# Side-chain substitutions in a minibinder against a PaaI family thioesterase

Target, a PaaI family thioesterase from an uncultured Christiangramia sp., possibly one domain of the protein: MYNFGFSVQPVRVLLPYREELVRDIRRSRWHGGVIDLIMDSVGGMVGIANFNSKEYKSATIDLRIHYLQGVKAFDLIVEGNLVHLGNRLMVTSMQAFQEGQLVAEGKVVYNIIKSKS

Starting design, a helical minibinder of 92 residues: DSEFEEMLDLFLEIFQAAREKGDKDALKKLQSIVSKAAKRDDGKFTEKEAKEFSAILKNLGLPNAYDKVKKMSKEALALLDLLLSAIVIASQ

Here is the predicted structure of the unmutated complex.
Amino acid sequence: MYNFGFSVQPVRVLLPYREELVRDIRRSRWHGGVIDLIMDSVGGMVGIANFNSKEYKSATIDLRIHYLQGVKAFDLIVEGNLVHLGNRLMVTSMQAFQEGQLVAEGKVVYNIIKSKS
Amino acid sequence: DSEFEEMLDLFLEIFQAAREKGDKDALKKLQSIVSKAAKRDDGKFTEKEAKEFSAILKNLGLPNAYDKVKKMSKEALALLDLLLSAIVIASQ
């Protein structure tokens, strides 16, 4: 199932390198906090892709990321998958790649909040 | 920080609205405008950009969303630019 011409099993996005998002200029690496927000964003997109309506809203309640390598100063690919969808909780997993190498992996837990019935 | 959480919420609202309407051009236009603003030293939209951005958001059913975007710090806007870029690329 595709939406906007990209995969939703998994959700896969390319994050183009942005110089302004690099904190340690001497090592030319993405700021870790930016990676956390990207992972959280991809997890939200997984939620949207797997719900049928605008009623879905989520609040992040837990984010855990393991950095396997430094996330270098070039494009990043992130894949997000639905791990669990319950009545009140959604769990997603994300893997981040650069040049075909896994550089980070994470899980994000969301509290599911319906905006209206 | 609550600013970045609000930015993430807005990004997901924009993604969902554009997805439901099948409006890839809206995403591309929004991303282009945000990118220009994020690259300016002051992180501000021009008057023309503000009008165009607001009109696109209104057409997506998000008429109050511009008030949130105009309050964003340069850093939040740069991240919004990145996330919109990722979706524009994925939609091609």

The site had a largely nonpolar helical face, formed by target V34, L37, I38, S41, G44, M45 and I48. Nearby lay the target's N-terminal loop, with F4 and F6, and a strand and loop carrying L14, L15, P16 and L21. Target R18, E20, D40, K54 and K57 supplied charges. Binder helix 1 lay along the helical face, helix 2 touched target F4, and helix 5 reached from target L21 and L37 past the strand to the N-terminal loop.

All structures here were modeled, so every effect on binding is a prediction and none was measured. Each mutant was built from the running best, at first the starting design, and compared with it.

## Mutant 1: A86E and I87V

Together, A86E and I87V in binder helix 5 were predicted to be strongly deleterious, and the starting design stayed in place. A86 had rested against target L15, and I87 against target M45. The mutant could not be placed on the target with confidence, so its contacts were unknown. Burying a glutamate beside a leucine would be costly, because the charge would lose water without gaining a partner, but the pair did not isolate that effect.

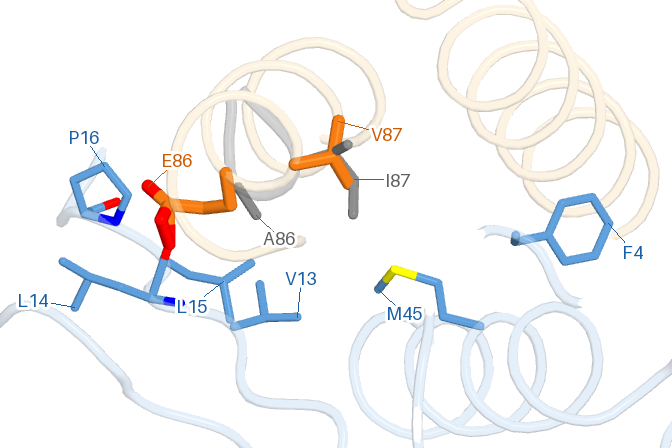
A86E and I87V near target L15 and M45, with old side chains in gray, new ones in orange and target residues in blue. Each close-up shows one of several predicted models, with close polar atoms joined by dashes; the text follows the consensus of the predictions, so the two can differ.

## Mutant 2: F15M, Q16K, L82A and I87E

The combination of F15M, Q16K, L82A and I87E was expected to reduce affinity sharply and was discarded. In helix 1, F15 had covered target F6, M45 and I48, while Q16 had touched target I48 and K54 and hydrogen-bonded to the backbone of S53. In helix 5, L82 had filled a pocket lined by target L15, P16, L21, W30 and I38, and I87 had met target M45.

No reliable model of the complex emerged. Alanine could have left the pocket empty, glutamate could have brought charge against target M45, and lysine could have been repelled by target K54. These possibilities could not be separated.

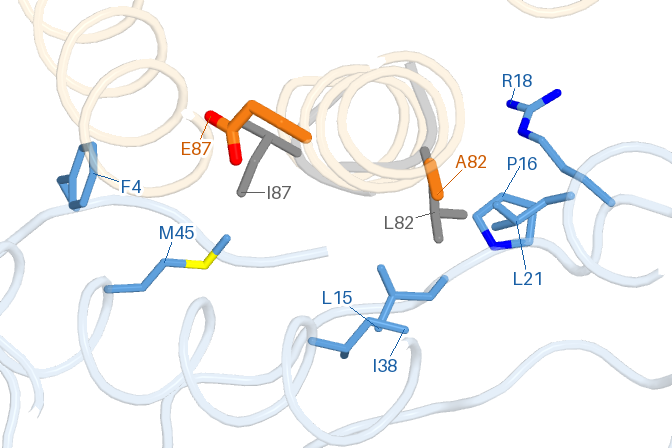
L82A and I87E with target L15, P16, L21, I38 and M45.

## Mutant 3: L12Y, F15Y, R19A and L82Q

L12Y, F15Y, R19A and L82Q, made together, were predicted to be highly deleterious, and none was kept. Binder L12 had lain over target G44, M45 and I48, next to binder F15. R19 had touched target N3, F4 and I48 and donated a hydrogen bond to the I48 backbone, which an alanine side chain cannot do. The binding arrangement was again too uncertain to interpret. Adding hydroxyls at binder positions 12 and 15 and an amide at 82 may have made nonpolar contacts too polar.

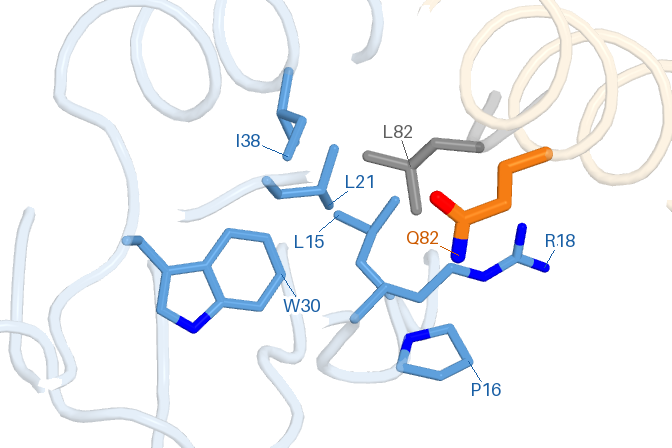
L82Q among target L15, P16, R18, L21, W30 and I38.

## Mutant 4: F11W

F11W in helix 1 was expected to reduce affinity, so phenylalanine was retained. It had contacted target M45, and the larger tryptophan reached target S41 as well. Binder R19 gained a hydrogen bond to target N3, but binder Q16 lost target I48 and binder I87 lost target M45. The indole may have won its extra contact by pushing neighboring parts of the interface apart.

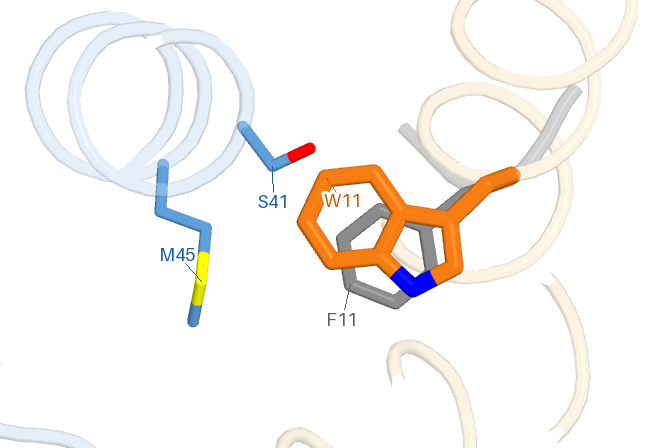
F11W beside target S41 and M45.

## Mutant 5: L8V

L8V, also in helix 1, was expected to enhance affinity and became the running best. Leucine had touched target L37, D40 and S41, whereas valine touched only S41. Binder F11 now reached target S41 too, and binder I89 lost target L14. A simple tally of contacts did not explain the gain. Possibly the shorter side chain let the helix settle more comfortably and kept nonpolar bulk away from the charge of target D40.

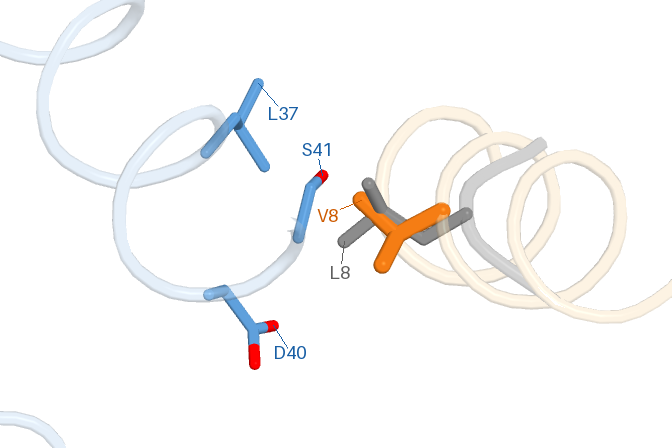
L8V beside target L37, D40 and S41.

## Mutant 6: L12K

A large drop in affinity was predicted for L12K, which was not carried forward. Lysine gave up the leucine's packing on target G44, M45 and I48 and formed a salt bridge with target D40. Binder V8, Q16 and R19 each lost a contact, although new ones appeared, including a hydrogen bond from Q16 to the backbone of target Y56. The ion pair apparently could not repay the loss of nonpolar cover over the target helix.

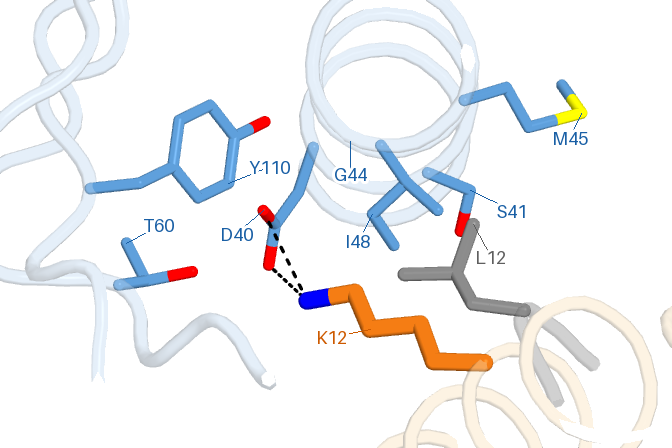
L12K with target D40, G44, M45 and I48.

## Mutant 7: S91W

S91W, at the end of helix 5, was predicted to be strongly deleterious, leaving the running best unchanged. Serine had sat against target F4, yet the much larger tryptophan only grazed it. Binder F15 and I87 picked up target F4, while F15 lost target F6 and binder L12 lost target M45. This reshuffling suggested that the indole fitted poorly by the N-terminal loop. An aromatic neighbor did not guarantee useful ring stacking.

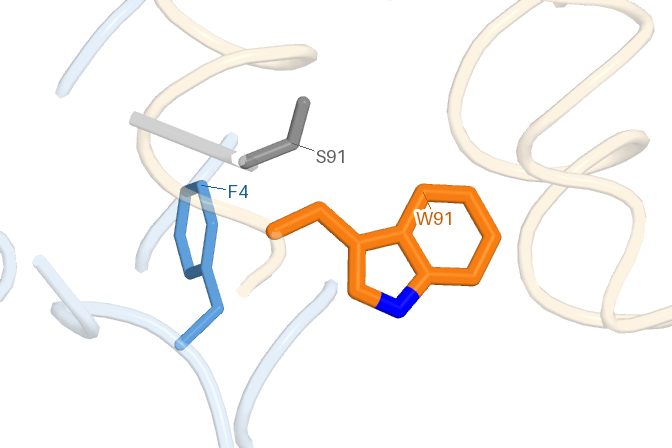
S91W next to target F4.

## Mutant 8: E75M and S91N

The helix 5 pair E75M and S91N was predicted to be beneficial, and both substitutions joined L8V in the running best. N91 preserved the contact with target F4 and added a hydrogen bond to its backbone, a plausible job for a compact amide beside a loop. E75 had made no lasting contact, and M75 only brushed target E20 and L21. The hydrogen bond was the more visible change, but removing a negative charge near target E20 could also have helped.

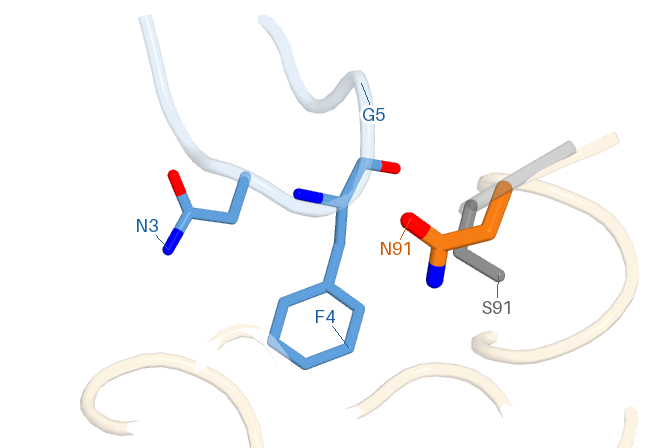
S91N beside target N3, F4 and G5.

## Mutant 9: K24L

K24L in helix 2 was predicted to be neutral and was not adopted at this stage. Although K24 had touched target F4 in the starting design, it had no persistent contact in the running best, and neither did leucine. Elsewhere, binder V8 gained target L37 and binder A86 gained target V13, without evident benefit. Greater hydrophobicity presumably offered little when the side chain did not engage the target.

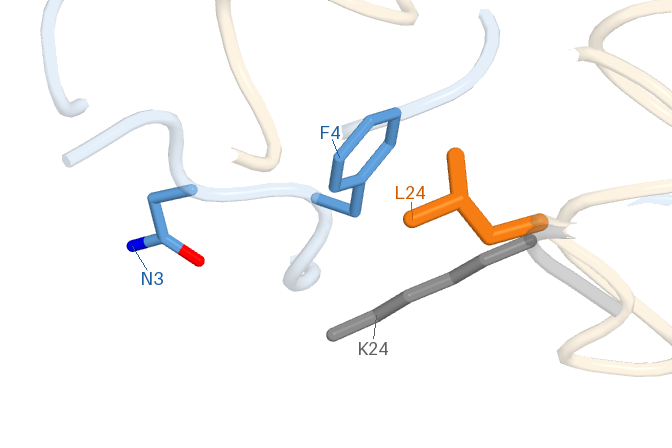
K24L with target N3 and F4.

## Mutant 10: L27Y

L27Y, another helix 2 substitution, was expected to reduce affinity and was set aside. Leucine had leaned on target F4, while tyrosine found no stable partner. Helix 5 also changed its contacts: I87 left target M45 for target L14, I89 lost target P16, and D81 came close to the like charge of target E20. The penalty may have come from these distant changes as much as from the local loss.

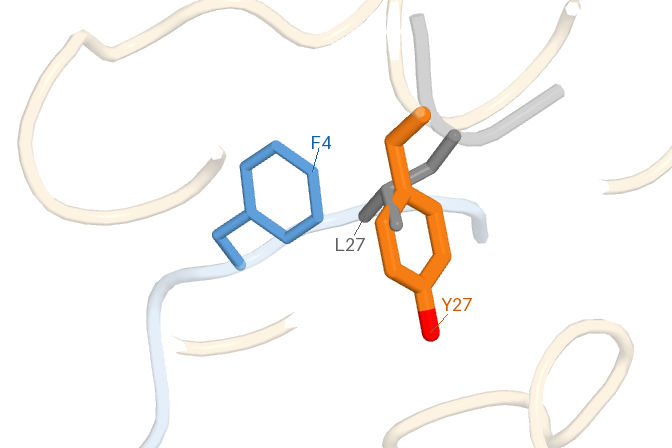
L27Y near target F4.

## Mutant 11: L79R and L83V

Combining L79R with L83V in helix 5 was expected to reduce affinity greatly, and both leucines stayed. In the running best, L79 lay against target L21 and V34, and L83 against target S41. The mutant gave no trustworthy bound structure. A long, charged arginine seemed ill suited to those aliphatic target residues, although shortening binder residue 83 could also have opened a gap.

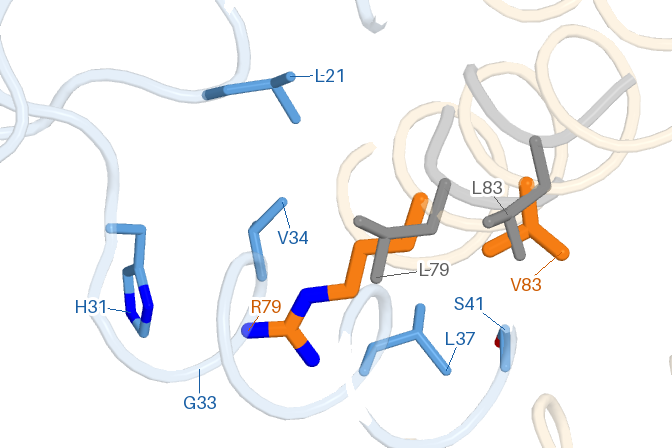
L79R and L83V with target L21, V34, L37 and S41.

## Mutant 12: L12M and A90L

L12M with A90L was predicted to be severely deleterious, so the running best held. Both side chains extended their reach. M12 kept target G44, M45 and I48 and added S41, while L90, in helix 5, kept target F6 and added G5. Binder I89 also formed a backbone hydrogen bond with target R12. However, binder V8 and F11 both lost target S41, and binder I87 lost target M45. Either substitution might have displaced existing packing, showing how an apparently conservative change can come with a shifted interface.

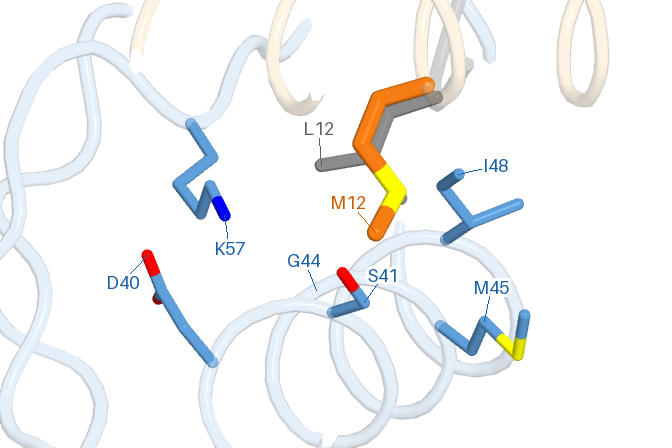
L12M with target S41, G44, M45 and I48.

## Mutant 13: K24L, L79V, S85E and I87V

As a group, K24L, L79V, S85E and I87V were expected to enhance affinity, and all four entered the running best. This time L24 reached target F4. V79 kept target V34 and exchanged L21 for L37, while V87 contacted target F4 in place of F6 and M45. E85 retained the serine's contact with target P16 and replaced its hydrogen bond to target R18 with a salt bridge. Binder L82 additionally touched target R18, and binder L83 reached target I38.

The smaller valines may have let helix 5 seat better, with glutamate complementing the arginine, but no single substitution could be credited. K24L alone had been predicted to be neutral. I87V was evidently tolerable here, which cast more suspicion on A86E in mutant 1, although the backgrounds differed.

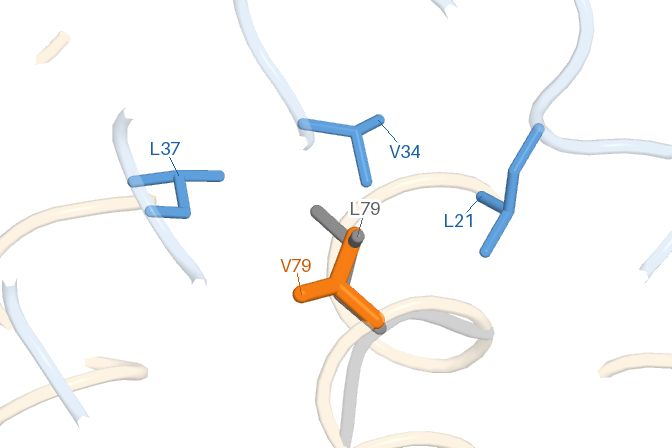
L79V with target L21, V34 and L37.

## Mutant 14: E13I

Affinity was expected to stay about the same with E13I in helix 1, and it was not kept. Glutamate had made only glancing contact with target K57, and isoleucine had no regular partner. Binder D9 formed a salt bridge with target K57, binder L12 touched that lysine, and binder V8 reached target L37. Meanwhile, binder Q16 lost its hydrogen bond to target S53, and binder E20 lost target K54. These exchanges may have roughly canceled.

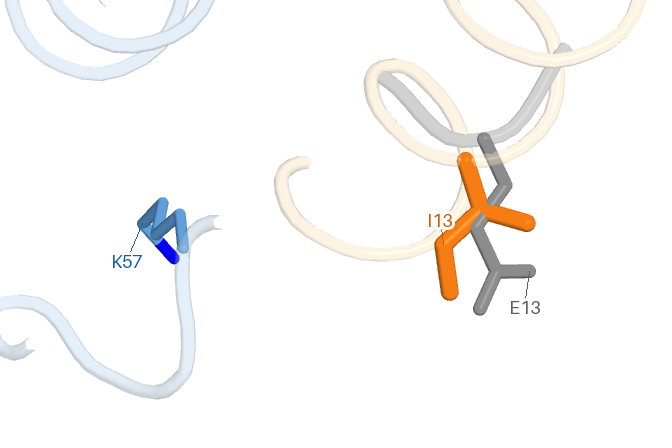
E13I near target K57.

## Mutant 15: L27Y

In the updated background, L27Y was predicted to be neutral, and leucine remained. Tyrosine again lost the contact with target F4, but the helix 5 changes of mutant 10 did not recur, and binder V8 gained target L37. With binder L24 and V87 now also touching target F4, the contact from position 27 may have been more dispensable.

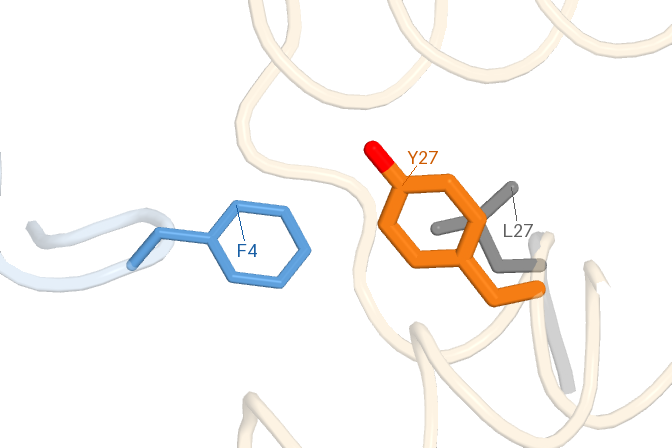
L27Y and target F4.

## Mutant 16: L82Y

On its own, L82Y was expected to reduce affinity substantially and was rejected. Tyrosine retained the leucine's contacts with target L15, P16, R18, L21, W30 and I38 and added hydrogen bonds to the backbone of L15 and P16. Binder V8 also gained target L37. Yet binder V79 lost target V34, binder E85 lost target P16, and binder Q16 lost its bond to target S53. The ring was perhaps too large or rigid for the pocket, unsettling the surrounding interface despite its own good contacts.

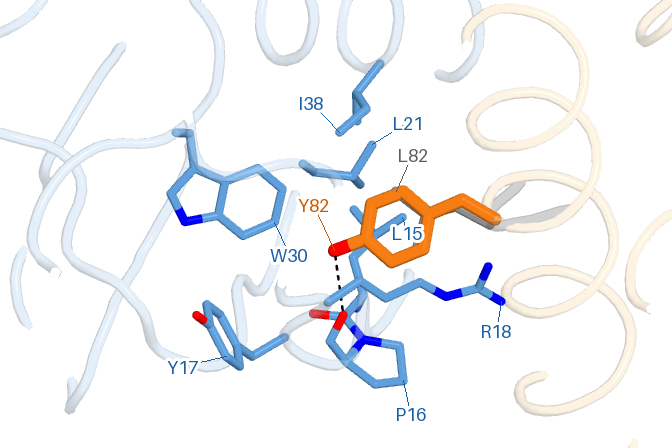
L82Y among target L15, P16, R18, L21, W30 and I38.

## Mutant 17: D81S

The prediction for D81S in helix 5 was neutral, so aspartate stayed. Its salt bridge with target R18 became a hydrogen bond from serine. Binder V8 gained target L37, and binder V87 lost target F4. Because binder E85 still paired with the arginine, a second negative charge may have added little.

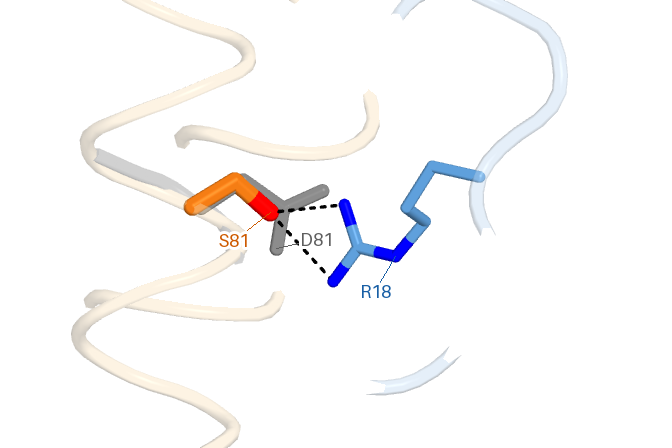
D81S beside target R18.

## Mutant 18: F4Y, E20M, L82Y and A86L

Making F4Y, E20M, L82Y and A86L together in the binder was predicted to be strongly deleterious, and the running best was retained. In helix 1, Y4 kept the contact with target L37, while M20 exchanged target K54 for M1 and S53. In helix 5, L86 reached target V13 as well as L15, and Y82 hydrogen-bonded to the target P16 backbone but lost target W30.

Binder D9, L12 and Q16 gained contacts around target E55 and K57. However, binder V8 lost target S41, and the losses at target S53 and V34 seen in mutant 16 returned. L82Y could have accounted for the outcome, leaving the other substitutions' individual effects unresolved.

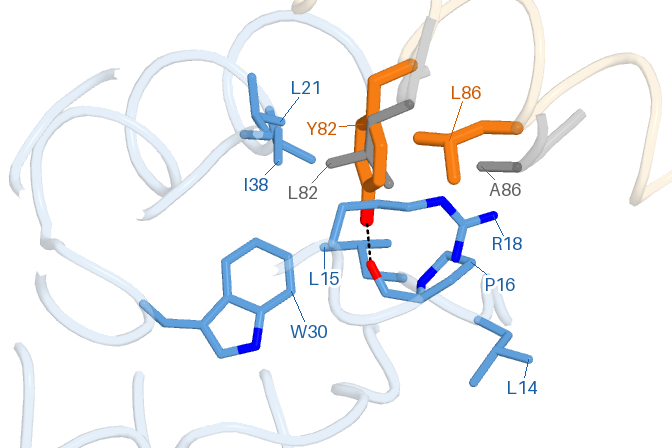
L82Y and A86L with target L15, P16, L21, W30 and I38.

## The resulting design

The best design overall was mutant 13, carrying L8V, K24L, E75M, L79V, S85E, I87V and S91N. It was expected to enhance affinity greatly over the starting design, and its interface was modeled with confidence.

Final sequence: DSEFEEMVDLFLEIFQAAREKGDLDALKKLQSIVSKAAKRDDGKFTEKEAKEFSAILKNLGLPNAYDKVKKMSKMALAVLDLLLEAVVIANQ

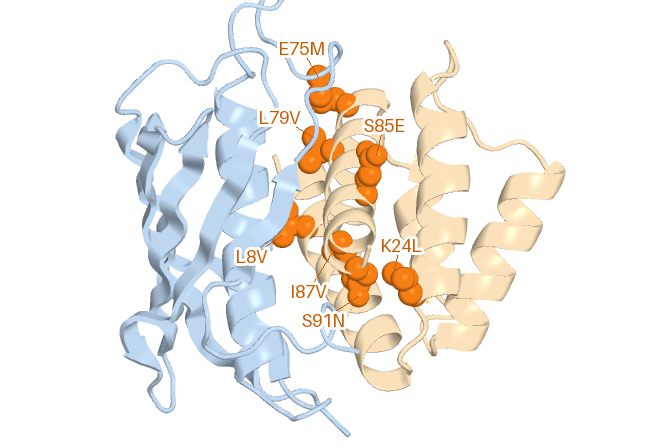
The whole final complex, with the target in pale blue, the binder in pale orange and side chains that differ from the start as orange spheres.

## What this target wants from a binder

The predictions favored nonpolar side chains of well-matched size. On binder helix 1, F11, L12 and F15 covered the patch around target M45, with valine preferred to leucine at position 8 beside target S41. On helix 5, L82 filled the pocket between target L15, L21, W30 and I38, flanked by V79, L83 and the small A86. Binder L24, L27 and V87 gathered around target F4.

The favored design placed polar groups where they had partners: binder Q16 at the backbone of target S53, N91 at the backbone of target F4, and E85 and D81 at target R18, where serine could replace D81. Binder position 13 appeared permissive.

The predictions argued against tryptophan at binder positions 11 and 91, tyrosine at 82 and lysine at 12. Charges at 79, 86 and 87 also looked risky, though they were tested only in combinations. A new hydrogen bond or salt bridge was not expected to improve affinity when it came at the cost of the surrounding packing.